# Mutating a nanobody against a putative quinol monooxygenase

The target is a putative quinol monooxygenase from Solirubrobacterales: MTPSAQVVVTAIVNVKPEARDEALAALTTGIEGTHGEEGCIAYALHEDTNQPARFVIVEKWATQAALEAHGQADHLKAMFAVVGPLLTEPPTIVFTQPLPVGDEDKSTI

Starting nanobody, numbered sequentially along the chain: EVQLVESGGGLVQAGESLRLSCAASGSDFIVLAMGWYRQPPGKQREGVAAIEWNGKKTYAESVKGRFAISKANAKNTVYLQMNSLRPEDTAVYYCKVRTLYFTYWGQGTQVTVSS

Predicted starting complex, target first:
Amino acid sequence: MTPSAQVVVTAIVNVKPEARDEALAALTTGIEGTHGEEGCIAYALHEDTNQPARFVIVEKWATQAALEAHGQADHLKAMFAVVGPLLTEPPTIVFTQPLPVGDEDKSTI
Amino acid sequence: EVQLVESGGGLVQAGESLRLSCAASGSDFIVLAMGWYRQPPGKQREGVAAIEWNGKKTYAESVKGRFAISKANAKNTVYLQMNSLRPEDTAVYYCKVRTLYFTYWGQGTQVTVSS
């Protein structure tokens, strides 16, 4: 049976620069748990090259239900308990769908 | 799935008080903000009060000094204490919860303030 349409998410997480390493450690632990979740196709941490402690996570989930389960995962809650107080602003979470333009091999992730 | 259950609405006289509550049922989840919106008769839904994960509270100008938002840390429950009610406060009041990934709305509770 075909699952629901895949969900691609971009999350921006701005952390106080002085707390970068503490946040990174907590993010790392949360991501290790996230990679074990059913339906997690990708969950990839990046850092802005011009702004230390501005993290970008690119996520790909097999179904909307998998993303919903992720939002309630204990490892995500544990991560936010550490990272939440370190944020300079609320996380930005953007749900996306591909727009199939240009070269097919280069237009999807 | 998260469900929001509002209570505390009703009919009161101008100058009286009501206390609304909204309990988010389901699993524990990461809450970024909880708040109240209202839709007066024939008007668009408007924000009333919100409380963010860091404890910051915001209020619409029309309710400042009369309404107070608070939350119970243990149960993801938000309250709206509404004092000195006016007929203009008559509306359906909606609970809104923003989690890390999603936003949820309650089904609404009617508040009617007679003159």

All structures and outcomes here are computed predictions, with no experimental test behind them.

## Design 1: isoleucine 30 to glutamate, leucine 32 to tyrosine

The binder's Ile30 rests against target Leu76, Lys77 and Phe80, and its Leu32 against Phe80 and Pro91. Mutating both is predicted to be very harmful. No reliable complex emerges, perhaps because a charge and a bulky polar ring suit this largely hydrophobic patch poorly.

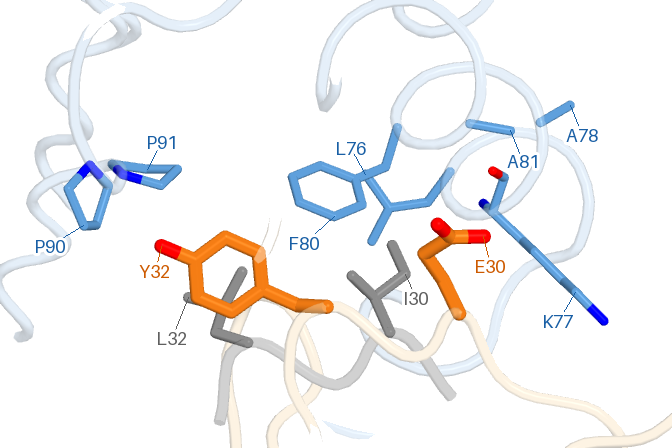
Isoleucine 30 to glutamate and leucine 32 to tyrosine, with old side chains gray, new ones orange and target residues, including Leu76, Phe80 and Pro91, blue. These views use one predicted model apiece and draw its polar contacts as dashes; the description keeps to bonds found in a majority of the models.

## Design 2: aspartate 28 to glycine, leucine 32 to phenylalanine, phenylalanine 102 to isoleucine

Asp28 makes a backbone hydrogen bond to target Lys77, Leu32 touches target Phe80 and Pro91, and Phe102 covers target Leu67 and Glu68. These mutations are expected to hurt badly. The nanobody's placement becomes uncertain, leaving no contacts to explain why.

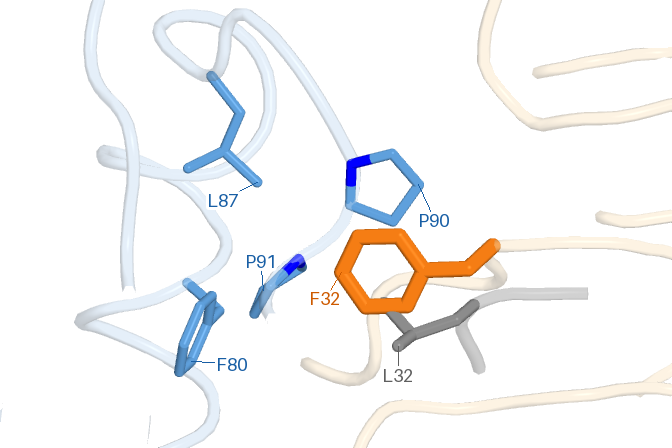
Leucine 32 to phenylalanine, near target Phe80 and Pro91.

## Design 3: alanine 33 to glutamate, phenylalanine 102 to glycine

Ala33 has no lasting target contact, while Phe102 lies on target Leu67 and Glu68. The pair is predicted to be harmful. No dependable pose results; a new charge beside the binder's Leu32 may unsettle CDR1.

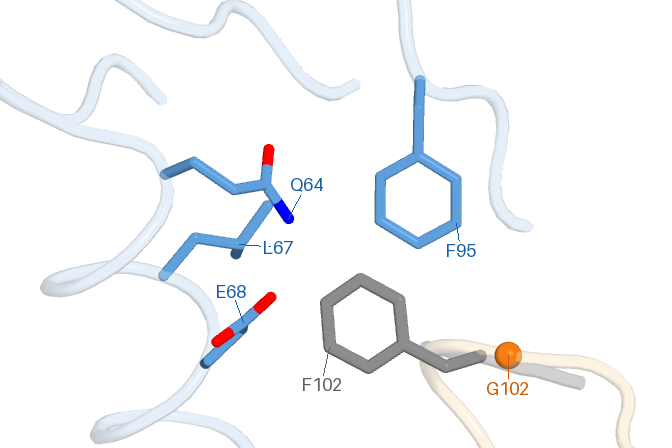
Phenylalanine 102 to glycine, near target Leu67 and Glu68.

## Design 4: asparagine 54 to lysine

Asn54, in CDR2, has no consistent partner on the target. Lysine is expected to help, and this design becomes the parent. Lys54 lies against target Pro85 and hydrogen-bonds to the backbone of Pro85 and Leu87, probably because its longer side chain reaches carbonyls that asparagine cannot. The binder's Arg98 also gains a hydrogen bond to the backbone of target Pro91.

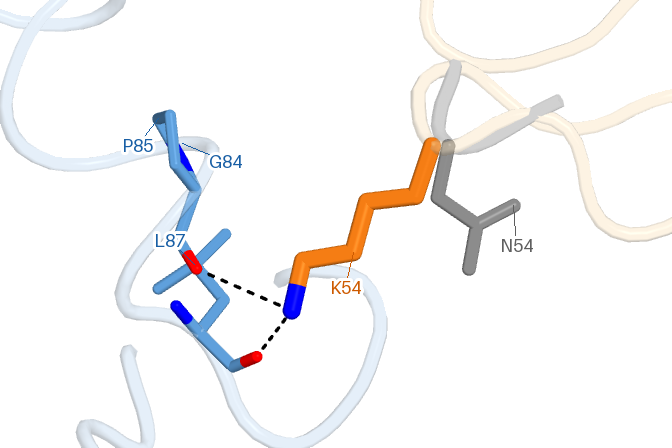
Asparagine 54 to lysine, near target Pro85 and Leu87.

## Design 5: phenylalanine 29 to tyrosine, leucine 100 to isoleucine, tyrosine 101 to methionine

Phe29 has no regular contact, and Leu100 touches target Leu76 and Pro91. Tyr101 hydrogen-bonds to target Glu59 and His70 and also meets Leu67, Gly71, Ile93 and Phe95. The combination is predicted to be helpful and is carried forward.

Tyr29 now reaches target Gly71 and Gln72, Ile100 meets target Gly71, Leu76 and Ile93, and Met101 keeps target Leu67 and Phe95. Better-distributed packing may outweigh the lost hydrogen bonds, which include those from binder Ser27 to target Gln72 and binder Lys54 to target Pro85.

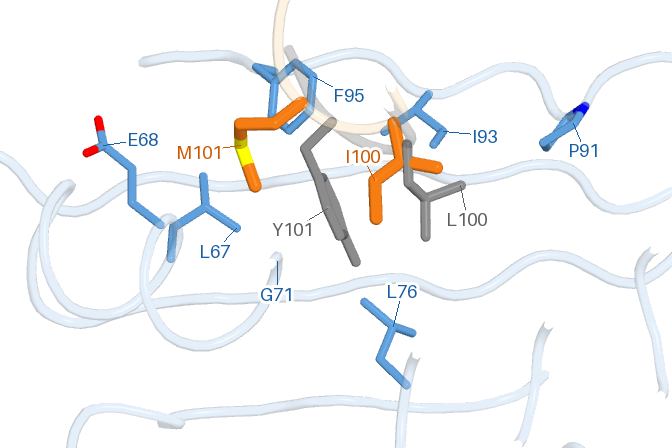
Leucine 100 to isoleucine and tyrosine 101 to methionine, near target Leu67, Leu76 and Phe95.

## Design 6: leucine 32 to methionine, tryptophan 53 to aspartate

Leu32 contacts target Phe80 and Pro91. Trp53 spans target Phe80, Gly84, Leu87, Glu89 and Pro90, hydrogen-bonding to the Gly84 backbone. Replacing both is expected to hurt severely. No convincing complex remains, plausibly because aspartate removes a broad ring and puts negative charge near target Glu89.

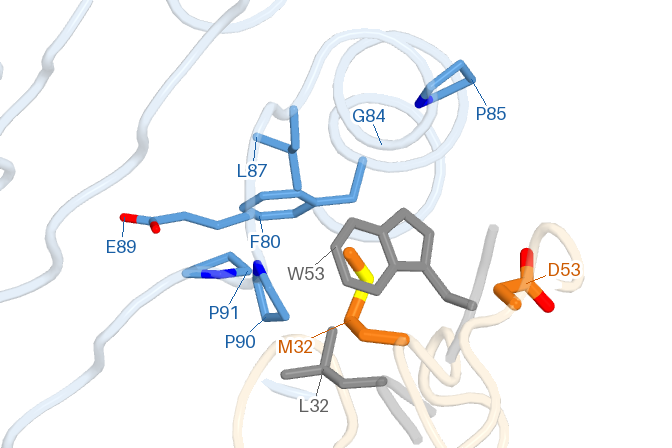
Leucine 32 to methionine and tryptophan 53 to aspartate, near target Phe80 and Glu89.

## Design 7: glutamate 52 to aspartate, arginine 98 to glutamate

Glu52 grazes target Pro90, and Arg98 hydrogen-bonds to the backbone of target Pro91. Predicted to be helpful together, both mutations join the parent. Neither new residue holds a target contact, so the contacts do not explain the gain.

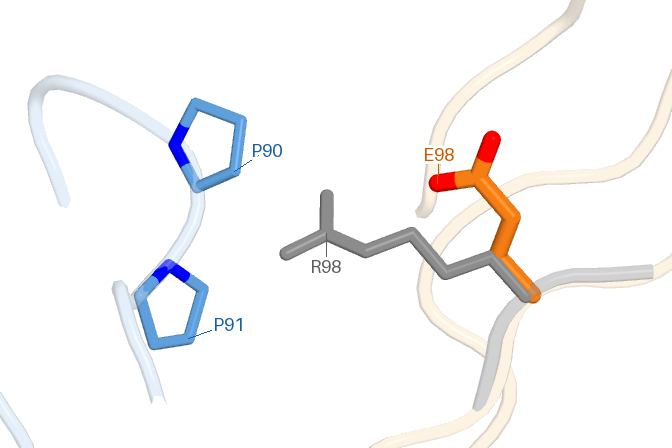
Arginine 98 to glutamate, near target Pro90 and Pro91.

## Design 8: aspartate 28 to serine, tyrosine 29 to aspartate, leucine 32 to phenylalanine

Asp28 now touches target Gln72 and forms a salt bridge and backbone hydrogen bond with Lys77. Tyr29 covers target Gly71 and Gln72; Leu32 meets target Phe80 and Pro91. The trio is predicted to be very harmful. The pose is unresolved, possibly through losing charge pairing and ring packing together.

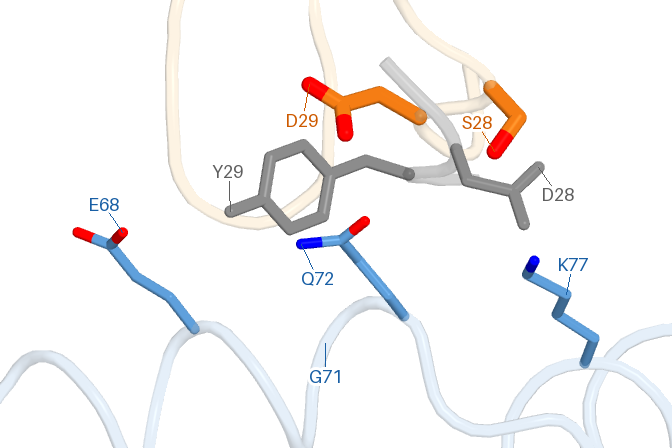
Aspartate 28 to serine and tyrosine 29 to aspartate, overlaid on the parent's pose near target Gln72 and Lys77.

## Design 9: aspartate 28 to glycine, tyrosine 29 to tryptophan

Asp28 pairs with target Lys77, and Tyr29 sits on target Gly71 and Gln72. This change is expected to hurt. Trp29 adds target Glu68 to those contacts, but Gly28 keeps only the backbone hydrogen bond. The extra packing may not repay the missing salt bridge.

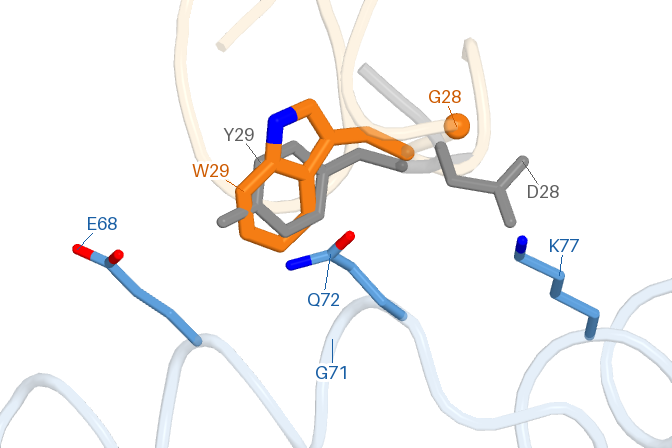
Aspartate 28 to glycine and tyrosine 29 to tryptophan, near target Glu68 and Lys77.

## Design 10: leucine 32 to phenylalanine, lysine 54 to asparagine

Leu32 touches target Phe80 and Pro91, while Lys54 engages target Pro85 and the Leu87 backbone. The result is predicted to be harmful. Phe32 additionally reaches target Ile93, but Asn54 only brushes target Gly84 and Pro85. Undoing the helpful lysine probably contributes.

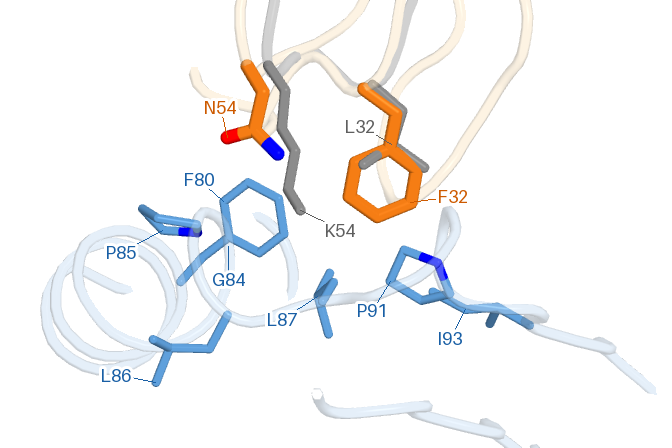
Leucine 32 to phenylalanine and lysine 54 to asparagine, near target Phe80, Pro85 and Ile93.

## Design 11: valine 31 to isoleucine

Val31 makes no sustained target contact. Isoleucine is predicted to be harmless but brings no gain, so the parent stays. Ile31 also sits off the interface, where one more carbon presumably matters little.

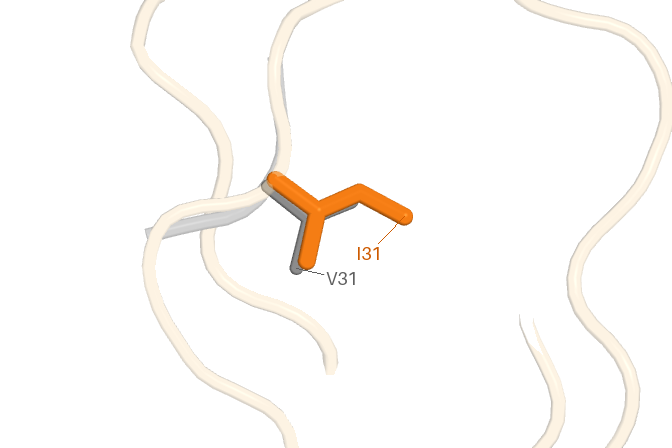
Valine 31 to isoleucine, with no target residue close enough to draw.

## Design 12: tryptophan 53 to aspartate, phenylalanine 102 to glycine

Trp53 bridges target Phe80 and the loop around Leu87; Phe102 now touches only target Glu68. Removing both rings is expected to hurt greatly. The nanobody again lacks a trustworthy pose, casting suspicion on Asp53, shared with design 6, without isolating it.

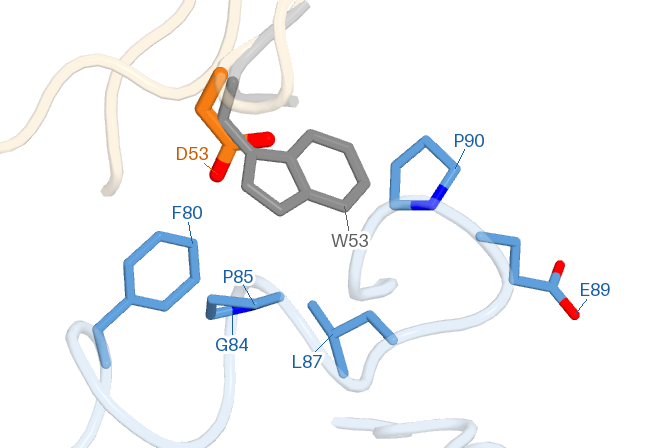
Tryptophan 53 to aspartate, overlaid on the parent's pose near target Phe80, Leu87 and Glu89.

## Design 13: tyrosine 29 to asparagine, leucine 32 to tyrosine, phenylalanine 102 to leucine

Tyr29 contacts target Gly71 and Gln72, Leu32 target Phe80 and Pro91, and Phe102 target Glu68. These mutations are predicted to be strongly harmful. No clear binding mode appears. Tyr32 may crowd the hydrophobic patch, though either other mutation could contribute.

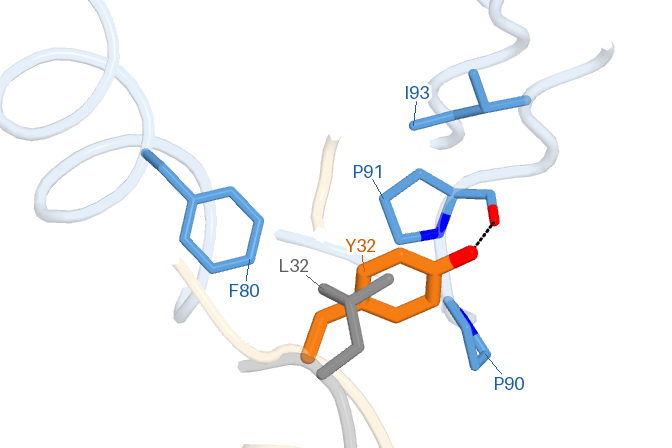
Leucine 32 to tyrosine, near target Phe80 and Pro91.

## Design 14: isoleucine 100 to leucine, methionine 101 to tyrosine

Ile100 meets target Gly71, Leu76 and Ile93, and Met101 target Leu67 and Phe95. Restoring the starting pair is expected to hurt. Both regain their original contacts, including Tyr101's hydrogen bonds to target Glu59 and His70, while binder Asp28 loses its backbone bond to target Lys77. The larger ring may shift the nanobody, so extra local hydrogen bonds need not improve the whole interface.

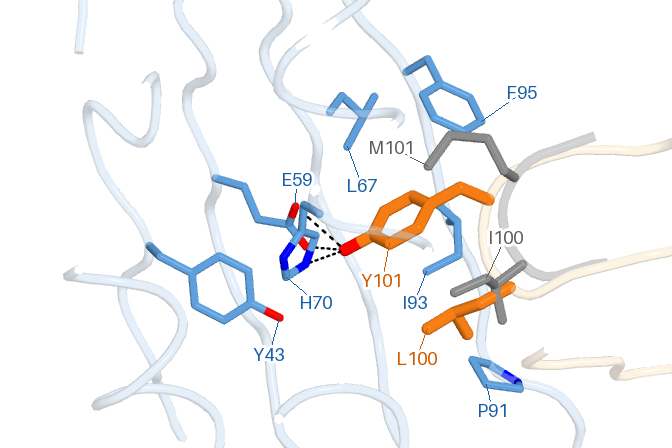
Isoleucine 100 to leucine and methionine 101 to tyrosine, near target Glu59, His70 and Ile93.

## Design 15: valine 31 to isoleucine, phenylalanine 102 to glycine

Val31 has no firm target contact, and Phe102 leans on target Glu68. This pair is predicted to be helpful and enters the parent. Neither new residue holds onto the target, but Asp28 gains a backbone hydrogen bond to target Gln72, and Met101 reaches target Gly71. Since Ile31 alone is neutral, Gly102 probably drives the gain, perhaps by letting CDR3 settle closer.

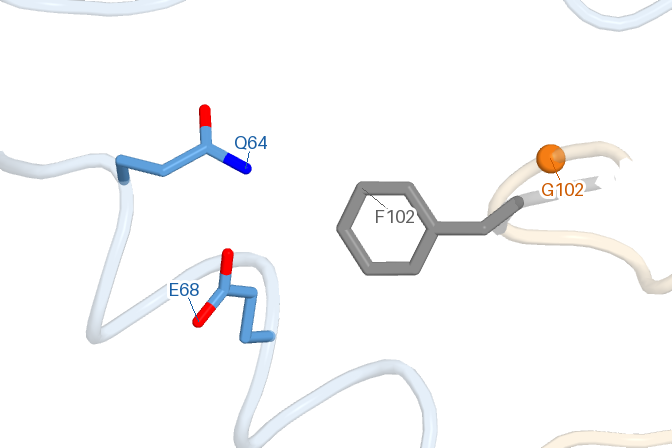
Phenylalanine 102 to glycine, near target Gln64 and Glu68.

## Design 16: serine 27 to glycine, leucine 32 to valine, tryptophan 53 to phenylalanine

Ser27 skims target Gln72, while Leu32 and Trp53 share target Phe80 and the nearby loop. Shrinking all three is expected to hurt considerably. Gly27 gains a backbone hydrogen bond to target Gln72 as binder Asp28 loses its own. Val32 loses target Phe80, and Phe53 loses target Glu89 and the Gly84 hydrogen bond. Hydrophobicity alone seems insufficient: valine lacks reach, and phenylalanine lacks the indole NH.

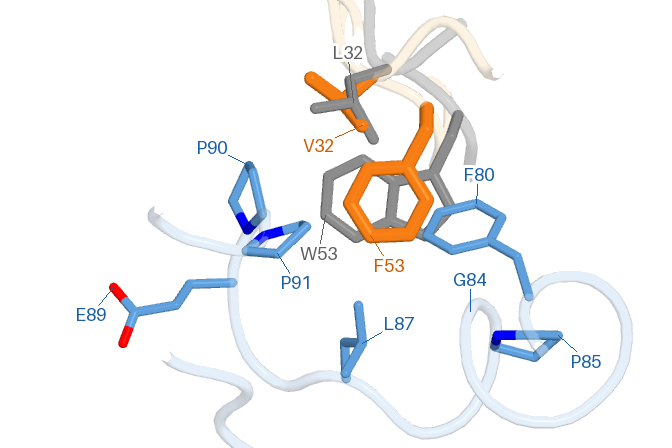
Leucine 32 to valine and tryptophan 53 to phenylalanine, near target Phe80 and Gly84.

## Design 17: serine 27 to alanine, aspartate 28 to glutamate, isoleucine 100 to glycine

Ser27 scarcely meets target Gln72, Asp28 bonds with target Gln72 and Lys77, and Ile100 rests on target Leu76 and Ile93. The combination is predicted to be very harmful. The complex is poorly defined, possibly because glycine leaves a hydrophobic gap.

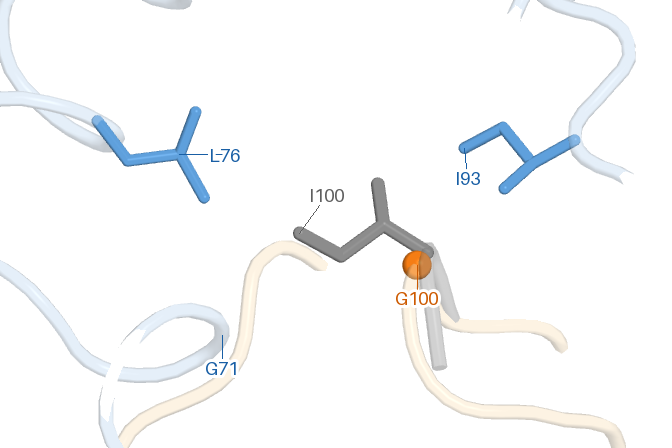
Isoleucine 100 to glycine, overlaid on the parent's pose near target Leu76 and Ile93.

## The resulting nanobody

Design 15 is best overall, with a confidently modelled interface and a large predicted improvement over the start: EVQLVESGGGLVQAGESLRLSCAASGSDYIILAMGWYRQPPGKQREGVAAIDWKGKKTYAESVKGRFAISKANAKNTVYLQMNSLRPEDTAVYYCKVETIMGTYWGQGTQVTVSS

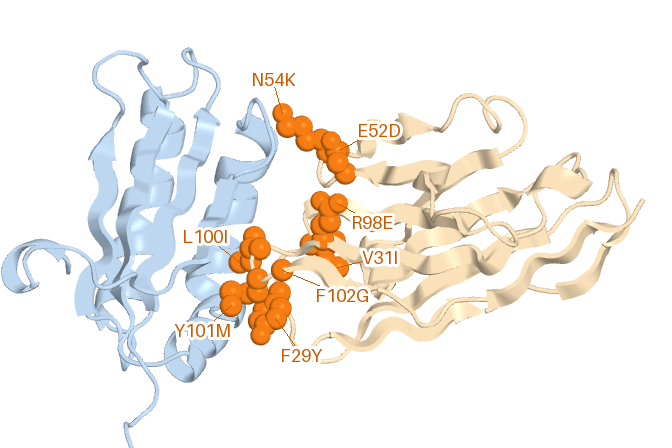
The final complex, with target pale blue, binder pale orange and side chains that differ from the start as orange spheres.

## What this target wants

The predictions favor hydrophobic cover around target Phe80, supplied by binder Ile30, Leu32 and Trp53, with the side chains of Trp53 and Lys54 donating hydrogen bonds to the target backbone. They also favor acidic Asp28 opposite target Lys77 and aromatic Tyr29 over target Gly71 and Gln72. In CDR3, they prefer branched Ile100 on target Leu76 and Ile93, flexible Met101 on target Leu67 and Phe95 and, alongside that pair, glycine at 102.

They argue against returning to Leu100 with Tyr101, and against replacing binder Asp28, Leu32 or Trp53. Every design altering one of those three is expected to hurt, although each carries other mutations, so their individual importance remains an inference.